# Tuning an antibody Fv against a nucleoside 2-deoxyribosyltransferase

The surface this Fv covered was mostly the C-terminal helix of a Bacillaceae nucleoside 2-deoxyribosyltransferase, plus the edge of a neighbouring strand. The helix was acidic at its start and hydrophobic toward its end.

Target sequence: MHTYDWTLNNRATSLQALEKIGQEELAAVKNSDFIIVILPAGKGSHIELGIAIGLGKKIFLYSPNKEVNNLEATSTFYHLPEVNKCYGEVEDLIETVIALTI

Starting Fv: VH: QVQLQQSGPELVRPGVSVKISCKGSGHKRKSHAKHWVRQSHVKSLEWIGVILSTRDYTNYNQRFKGKATMTVDKSSSTAYLELARLTSEDSAIYYCSRPNVYILVPLAYWGQGTTLTVSS VL: DIMLTQSPLSLPVSLGDQASISCRSSQGLLDSAGNNRLEWYLQKPGQSPKLLIYKASNRLSGVPDRFSGSGSGTDFILKISRVEAEDLGVYYCFQSFQRPFTFGGGTKLEIK

This is the structural model for those sequences.
Amino acid sequence: MHTYDWTLNNRATSLQALEKIGQEELAAVKNSDFIIVILPAGKGSHIELGIAIGLGKKIFLYSPNKEVNNLEATSTFYHLPEVNKCYGEVEDLIETVIALTI
Amino acid sequence: QVQLQQSGPELVRPGVSVKISCKGSGHKRKSHAKHWVRQSHVKSLEWIGVILSTRDYTNYNQRFKGKATMTVDKSSSTAYLELARLTSEDSAIYYCSRPNVYILVPLAYWGQGTTLTVSS
Amino acid sequence: DIMLTQSPLSLPVSLGDQASISCRSSQGLLDSAGNNRLEWYLQKPGQSPKLLIYKASNRLSGVPDRFSGSGSGTDFILKISRVEAEDLGVYYCFQSFQRPFTFGGGTKLEIK
Repeated sequence: MHTYDWTLNNRATSLQALEKIGQEELAAVKNSDFIIVILPAGKGSHIELGIAIGLGKKIFLYSPNKEVNNLEATSTFYHLPEVNKCYGEVEDLIETVIALTI
Repeated sequence: QVQLQQSGPELVRPGVSVKISCKGSGHKRKSHAKHWVRQSHVKSLEWIGVILSTRDYTNYNQRFKGKATMTVDKSSSTAYLELARLTSEDSAIYYCSRPNVYILVPLAYWGQGTTLTVSS
Repeated sequence: DIMLTQSPLSLPVSLGDQASISCRSSQGLLDSAGNNRLEWYLQKPGQSPKLLIYKASNRLSGVPDRFSGSGSGTDFILKISRVEAEDLGVYYCFQSFQRPFTFGGGTKLEIK
């Protein structure tokens, strides 16, 4: 029984644990009313962005350093109409989310 | 001491339009979202809509589509509510409000209200 | 639209009384984060509404502890343990769970 992997840290230490974590992350995206991605972001967050785009979720992409406007660092997927680019302070992001979702 | 200062009372004839202003002061952070609410004797408080000046976004209560138009002058940070084709049923007090993002409340700070009277 | 039904419409009290104001929603107000999206406002005569309680049960900073909010789902209550003169006015509940946002019809707290 590998309760250590399950109870101490949900970071996977086996390939079988990765499938369960991935299914939970996918389910979380599917069940969300909206998705917030904070740049700079890692591989997992970008995959979740892609899943959210494909599911037609409302998406907020927070780019406080305006990385989305840097042609060397940007992604074409950031610029899809369903991706709501947000700038400024985190409070400005929250205000935008409230205005568009609540 | 966040304050929202609205324009003064309006007494107007039926059929005309009126434009009510709302300007914030004393804010730690400039708010980009403004809500409008009306208070009539008959229906009490009704949410009119929200405007978000950072992205050309408006969302109207369907009951006020065609009646109300929300705009913002970004240079002065002044929000406006325009009411068209006025009738006596539009007589009410009109409030602007802004959110408190730290507690996730959309109508946290309120202006003093602007009384609109539409006479026959 | 979500309808909020307040009762009573008028609540006459003596100073020092306990007061209880009900707000019933036509559907549940619990969001995915586990918060009830219901606020309570007090409008004193000649003034704009002022926020008292947010997310059903949280007092805004500066609101006296004699005010308490409770409830979940569809049934919400605002209680005032000992009414003071400054508490008189009209109380409104408000939902921000679903657009259009809607208010209750109000409860007037007044002296007997």

All structures and binding outcomes here were computed by scoring predicted interfaces, and none was measured. Binder residues carry H: (heavy) or L: (light), while unprefixed residues belong to the target. Numbering is sequential along each chain.

At the start, CDR-H1 and CDR-H3 faced the acidic Glu91, Asp92 and Glu95, CDR-H2 lay over Thr96, Ala99 and Leu100, and CDR-L3 met the terminal Ile102. Each step was compared with the baseline, meaning the best design up to that point.

## Step 1: H:H32R

The binder bearing H:H32R was predicted to stick to the target worse than the baseline. H:His32, in CDR-H1, had hydrogen-bonded to Glu95 through its backbone. Arginine looks like a natural partner for an acidic patch, but the variant gave no reliable pose, so the contacts couldn't explain the loss.

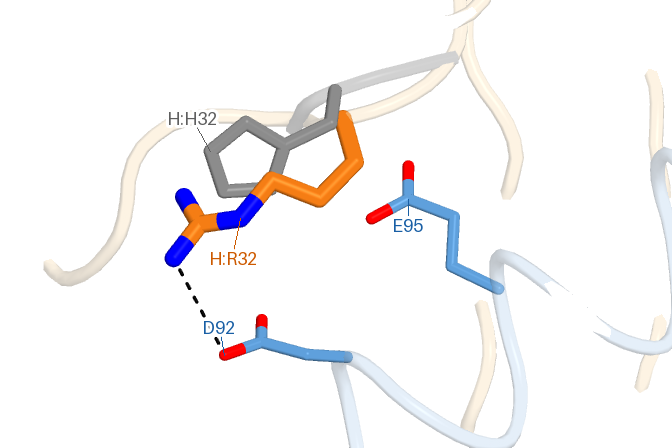
H:H32R beside Asp92 and Glu95, with the old side chain gray, the new one orange and target residues blue. In every panel, a dashed line is a polar contact in that particular model; the text follows the consensus of the predictions, so the two can differ.

## Step 2: L:S96Y

Predicted binding under L:S96Y was improved. L:Ser96 in CDR-L3 had only grazed Ile102, whereas tyrosine packed against it. The ring probably gave that hydrophobic side chain more cover, although H:Tyr57 lost its hydrogen bond to the Ala99 backbone. This became the baseline.

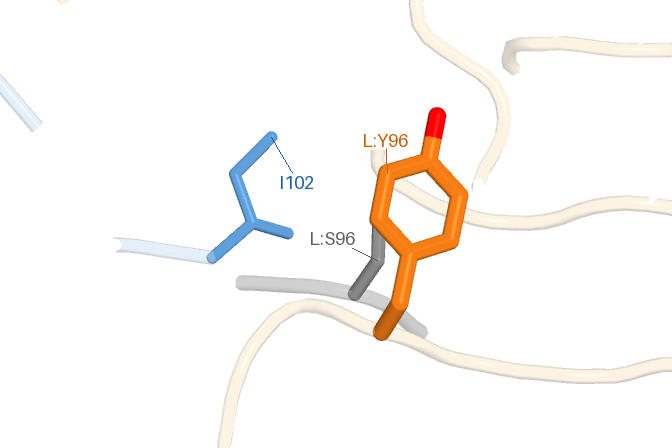
L:S96Y next to Ile102.

## Step 3: L:R99Y

With L:R99Y, the modelled binder held the target about as firmly. L:Arg99 in CDR-L3 had packed on Ile102 and hydrogen-bonded to the backbones of Ala99 and Ile102. Tyrosine kept the packing and the Ala99 bond. Elsewhere, L:Ser32 gained a hydrogen bond to Asp33 while L:Tyr96 stopped packing on Ile102. The positive charge seemed dispensable, but a tie left the baseline unchanged.

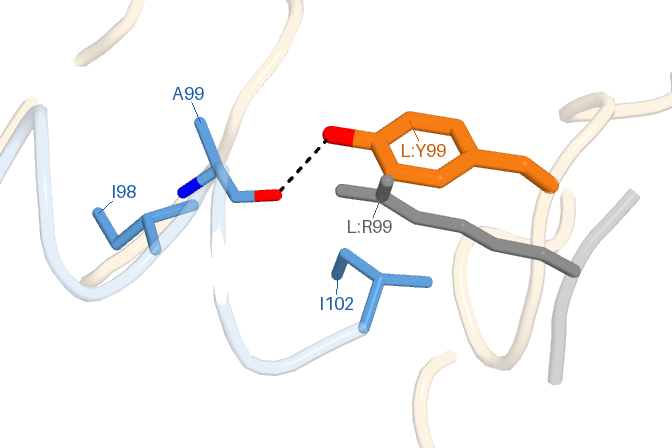
L:R99Y with Ile98, Ala99 and Ile102.

## Step 4: L:R99M

The L:R99M variant was expected to stick less well than the baseline, and it could not be placed with confidence. Methionine is long and flexible like arginine, but it cannot donate a side-chain hydrogen bond. Since arginine and tyrosine both can, I'd infer that the exposed backbone at the helix end favored a donor.

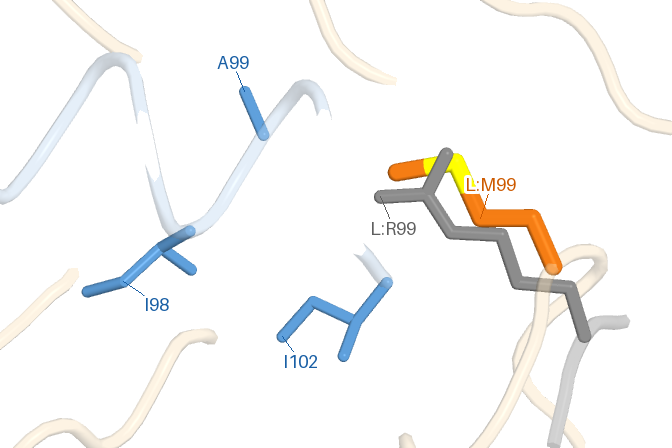
L:R99M near Ile98, Ala99 and Ile102.

## Step 5: H:S31G

Computed binding was essentially preserved under H:S31G. H:Ser31 in CDR-H1 had hydrogen-bonded to Glu95, while glycine only brushed Asp92 and Glu95. The backbone bond from H:His32 to Glu95 also went, as did H:Arg55 packing on Leu100. The serine bond was apparently worth little, though the contacts didn't show why these losses were tolerated. Serine stayed.

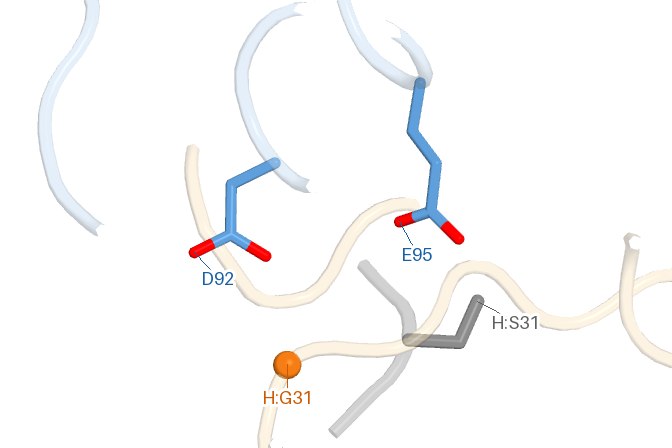
H:S31G beside Asp92 and Glu95.

## Step 6: L:R37E

With L:R37E, the binder was predicted to hold the target less firmly. L:Arg37 in CDR-L1 had barely reached Ile102, and glutamate made no lasting contact, while H:His32 picked up packing on Asp92. Those small shifts explained little. Reversing a charge near an acidic target may have been unfavorable even without direct contact.

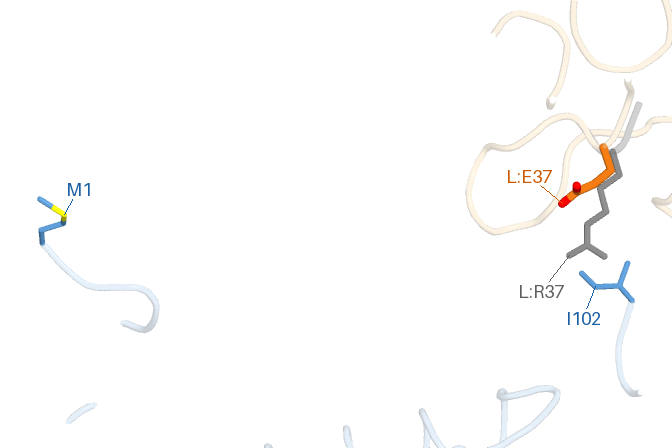
L:R37E with Met1 and Ile102.

## Step 7: H:L52I

The binder carrying H:L52I stuck far worse than the baseline in the prediction. H:Leu52 in CDR-H2 had packed on Thr96 and Ala99, and the isoleucine version had no dependable pose. The two residues are isomers, but isoleucine branches closer to the backbone, so shape probably mattered more than hydrophobicity alone.

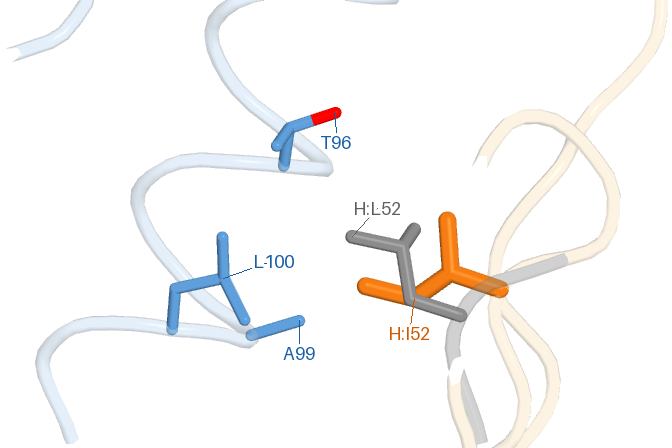
H:L52I facing Thr96, Ala99 and Leu100.

## Step 8: H:R29L

Modelled binding was severely impaired under H:R29L. H:Arg29 in CDR-H1 had packed on Glu91 and formed salt bridges with Asp92 and Glu95. Leucine yielded no trustworthy pose. It offers carboxylates neither a charge nor a hydrogen bond, so the likely problem was leaving this acidic cluster without a polar partner.

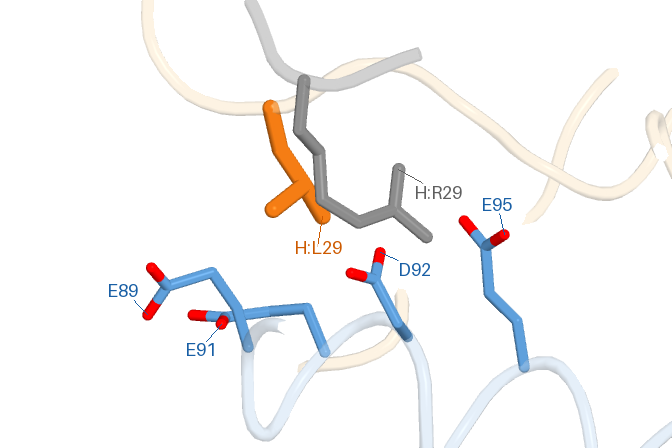
H:R29L among Glu89, Glu91, Asp92 and Glu95.

## Step 9: H:A33L

With H:A33L, the binder was computed to hold the target more firmly. H:Ala33 in CDR-H1 had packed only on Glu95, and leucine extended that to Ile98 and Ala99. H:Tyr57 also gained packing on Ala99, while L:Arg99 lost its packing on Ile102. Leucine plausibly filled spare room where the helix turns hydrophobic. It joined L:S96Y in the baseline.

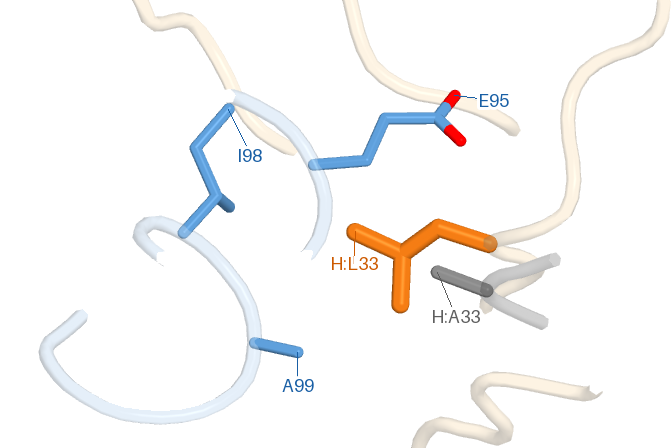
H:A33L against Glu95, Ile98 and Ala99.

## Step 10: H:R29L, H:V101E and L:R37N

The binder bearing H:R29L, H:V101E and L:R37N was predicted to stick far worse than the baseline. H:Leu29 lost all of arginine's steady contacts, and L:Asn37 lost a faint touch on Thr101 and Ile102. In CDR-H3, H:Val101 had packed on Glu91, Ile94 and Glu95. Glutamate packed on Glu95 and Ile98 instead, putting its negative charge close to that of Glu95.

H:Tyr102 also let go of Glu91, and new contacts from H:His32 and H:Leu52 to Glu95 evidently didn't compensate. Repulsion was a reasonable suspect, but H:R29L had already fared badly alone, so the blame couldn't be apportioned.

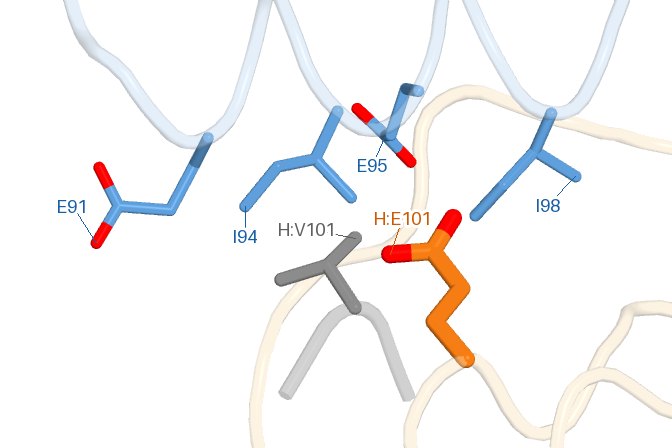
H:V101E with Glu91, Ile94, Glu95 and Ile98.

## Step 11: H:S31K, H:Y57F and L:Y96W

Under H:S31K, H:Y57F and L:Y96W, expected binding was heavily impaired. H:Lys31 only skimmed Glu95, where serine had made a hydrogen bond. The aromatic swaps kept their partners, with H:Phe57 in CDR-H2 on Ala99 and Leu100, and L:Trp96 on Ile102.

L:Arg99 regained packing on Ile102, but Glu95 lost the H:His32 backbone bond and the H:Val101 packing. A looser grip on Glu95 may have contributed, though step 5 had tolerated similar losses. No single change could be singled out.

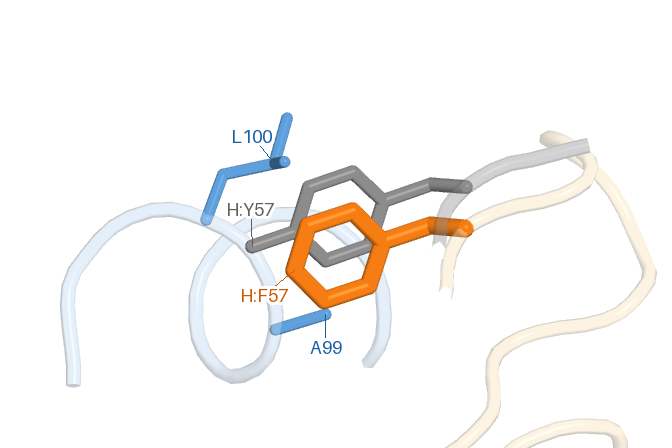
H:Y57F over Ala99 and Leu100.

## Step 12: H:R29Y, H:H32K and L:R99Y

With H:R29Y, H:H32K and L:R99Y, the modelled binder held the target more firmly. H:Tyr29 gave up arginine's salt bridges but packed along Glu91, Asp92 and Glu95, hydrogen-bonding to Glu95 and to both the side chain and backbone of Asp92. H:Lys32 kept the backbone bond to Glu95 and added a salt bridge to Asp92. L:Tyr99 kept the Ala99 backbone bond and traded the one to Ile102 for packing.

H:Leu33 gained a backbone bond to Glu95 but came off Ile98, while H:Leu52 and H:Arg55 lost packing on Ala99 and Asn84, respectively.

L:R99Y alone had been neutral on an earlier baseline, which hinted at the CDR-H1 pair, but neither was tested separately. The failure of arginine at H:32 in step 1 suggested that positive charge alone wasn't enough there. All three changes were carried forward.

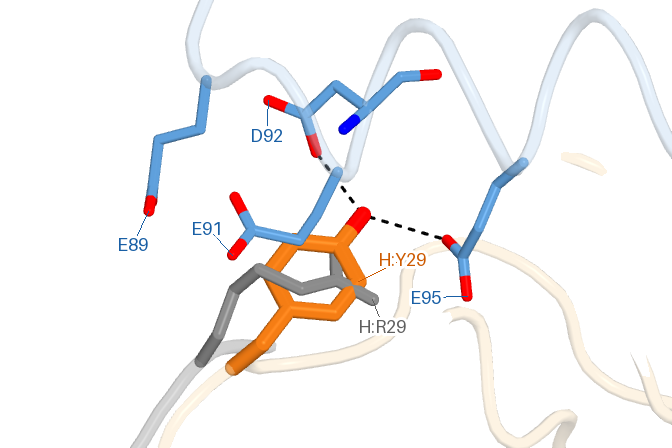
H:R29Y among Glu89, Glu91, Asp92 and Glu95.

## Step 13: H:K32L

The binder bearing H:K32L was expected to stick far worse than the new baseline. Leucine retained the backbone bond to Glu95 but replaced the Asp92 salt bridge with simple packing. H:Tyr29 lost its bonds and packing to Asp92 as well, suggesting that lysine both paired with the aspartate and helped position its neighbour.

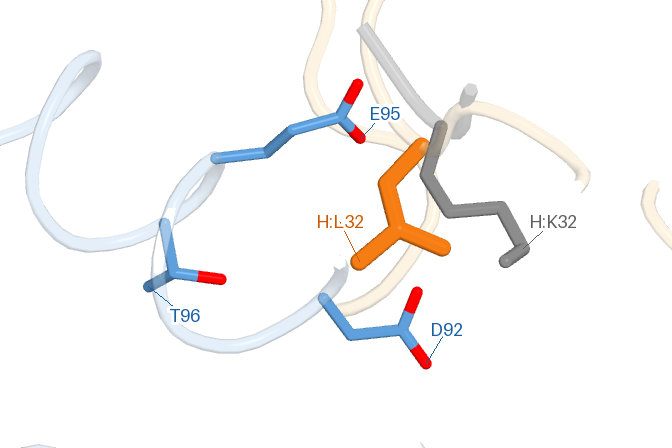
H:K32L near Asp92, Glu95 and Thr96.

## Step 14: H:L33W

Predicted binding was sharply impaired under H:L33W. H:Leu33 had packed on Glu95 and bonded to it through the backbone, while tryptophan produced no credible pose. A space that accepted alanine and favored leucine was probably too tight for a large, rigid ring system.

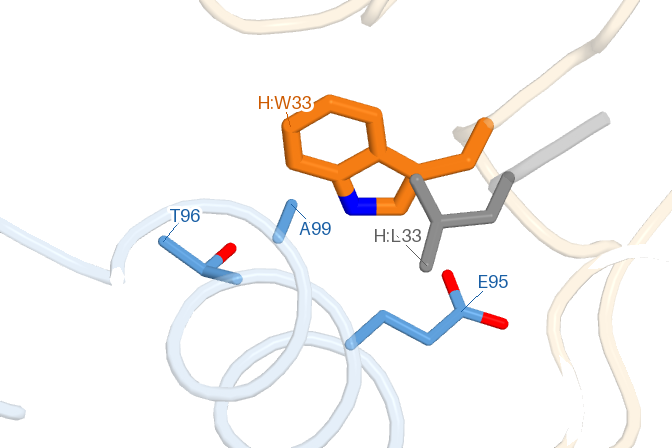
H:L33W facing Glu95, Thr96 and Ala99.

## Step 15: H:R55Q, H:I103T and L:Y96S

With H:R55Q, H:I103T and L:Y96S, the binder was computed to hold the target about as firmly. H:Arg55 in CDR-H2 had hydrogen-bonded to Asn84 and packed on Thr96 and Leu100. Glutamine kept only the Thr96 packing and bonded to the Lys85 backbone instead. Neither residue at H:103, in CDR-H3, made steady contact.

L:Tyr96 by now only grazed Ile102, as did serine, so its earlier benefit may have faded. H:Leu52 gained packing on Glu95, and H:Tyr29 lost its bond to the Asp92 backbone. These positions looked tolerant, although opposing effects could have cancelled. The baseline stood.

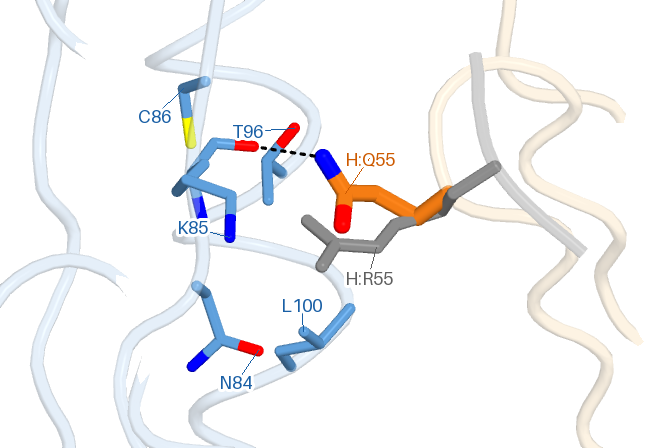
H:R55Q with Asn84, Lys85, Cys86, Thr96 and Leu100.

## Step 16: H:K32P

The H:K32P variant stuck far worse than the baseline in the model. Proline packed on Asp92 and Glu95, but it has neither lysine's charge nor a backbone NH, and both the salt bridge and the backbone bond vanished. H:Tyr29 again lost Asp92, while H:Pro99 gained packing on Glu95. As in step 13, nonpolar contact seemed a poor substitute for pairing with the aspartate.

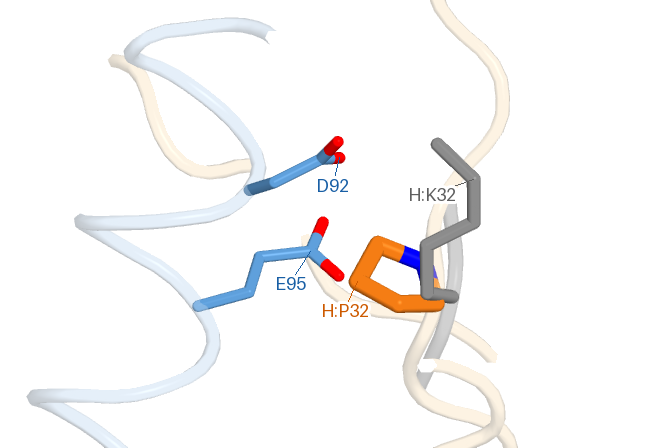
H:K32P beside Asp92 and Glu95.

## Step 17: H:L33H

Computed binding under H:L33H was greatly impaired. No reliable pose emerged to compare with leucine's packing and backbone bond at Glu95. Histidine is much smaller than tryptophan, so taken together the results suggested that this spot preferred an aliphatic side chain to a flat ring.

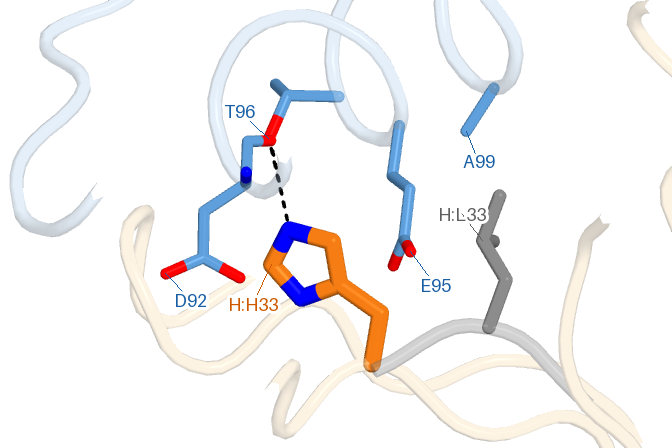
H:L33H near Asp92, Glu95, Thr96 and Ala99.

## The best design and what the target wants

The best design came from step 12 and carried H:R29Y, H:H32K, H:A33L, L:S96Y and L:R99Y. It was predicted to bind far better than the starting Fv, with moderate confidence in the modelled interface.

Best Fv: VH: QVQLQQSGPELVRPGVSVKISCKGSGHKYKSKLKHWVRQSHVKSLEWIGVILSTRDYTNYNQRFKGKATMTVDKSSSTAYLELARLTSEDSAIYYCSRPNVYILVPLAYWGQGTTLTVSS VL: DIMLTQSPLSLPVSLGDQASISCRSSQGLLDSAGNNRLEWYLQKPGQSPKLLIYKASNRLSGVPDRFSGSGSGTDFILKISRVEAEDLGVYYCFQYFQYPFTFGGGTKLEIK

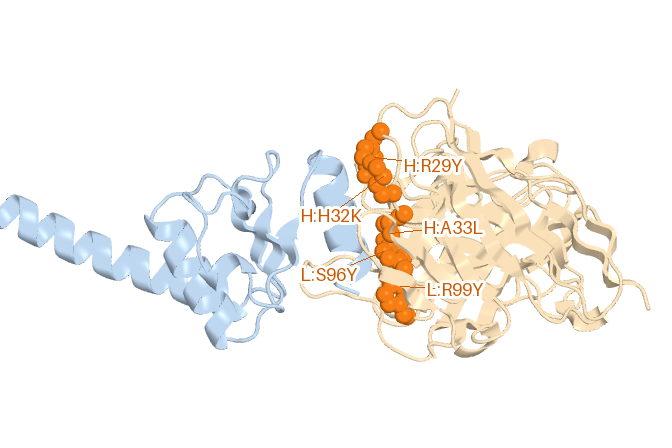
The whole final complex, with the target pale blue, the binder pale orange and side chains that differ from the start as orange spheres.

The predictions favored polar partners for Glu91, Asp92 and Glu95, supplied mainly by CDR-H1. That meant a hydrogen-bond donor at H:29 and a lysine at H:32 to pair with Asp92, with tyrosine and lysine together in the best design. H:Val101 and H:Tyr102 covered the same end of the helix, and H:Leu104 packed on Ile98.

Along the middle of the helix, the models favored leucine at both H:33 and H:52, with H:Tyr57 lying over Ala99 and Leu100. At the far end they favored a donor at L:99, either tyrosine or arginine, for the Ala99 backbone, and aromatic cover for Ile102, which L:Tyr99 and L:Phe101 provided. Tyrosine at L:96 helped early but appeared less important later.

The predictions argued against leucine at H:29, against leucine, proline or arginine at H:32, and against aromatic rings at H:33. They also disfavored isoleucine at H:52, methionine at L:99 and, more tentatively, added negative charge facing this already acidic surface.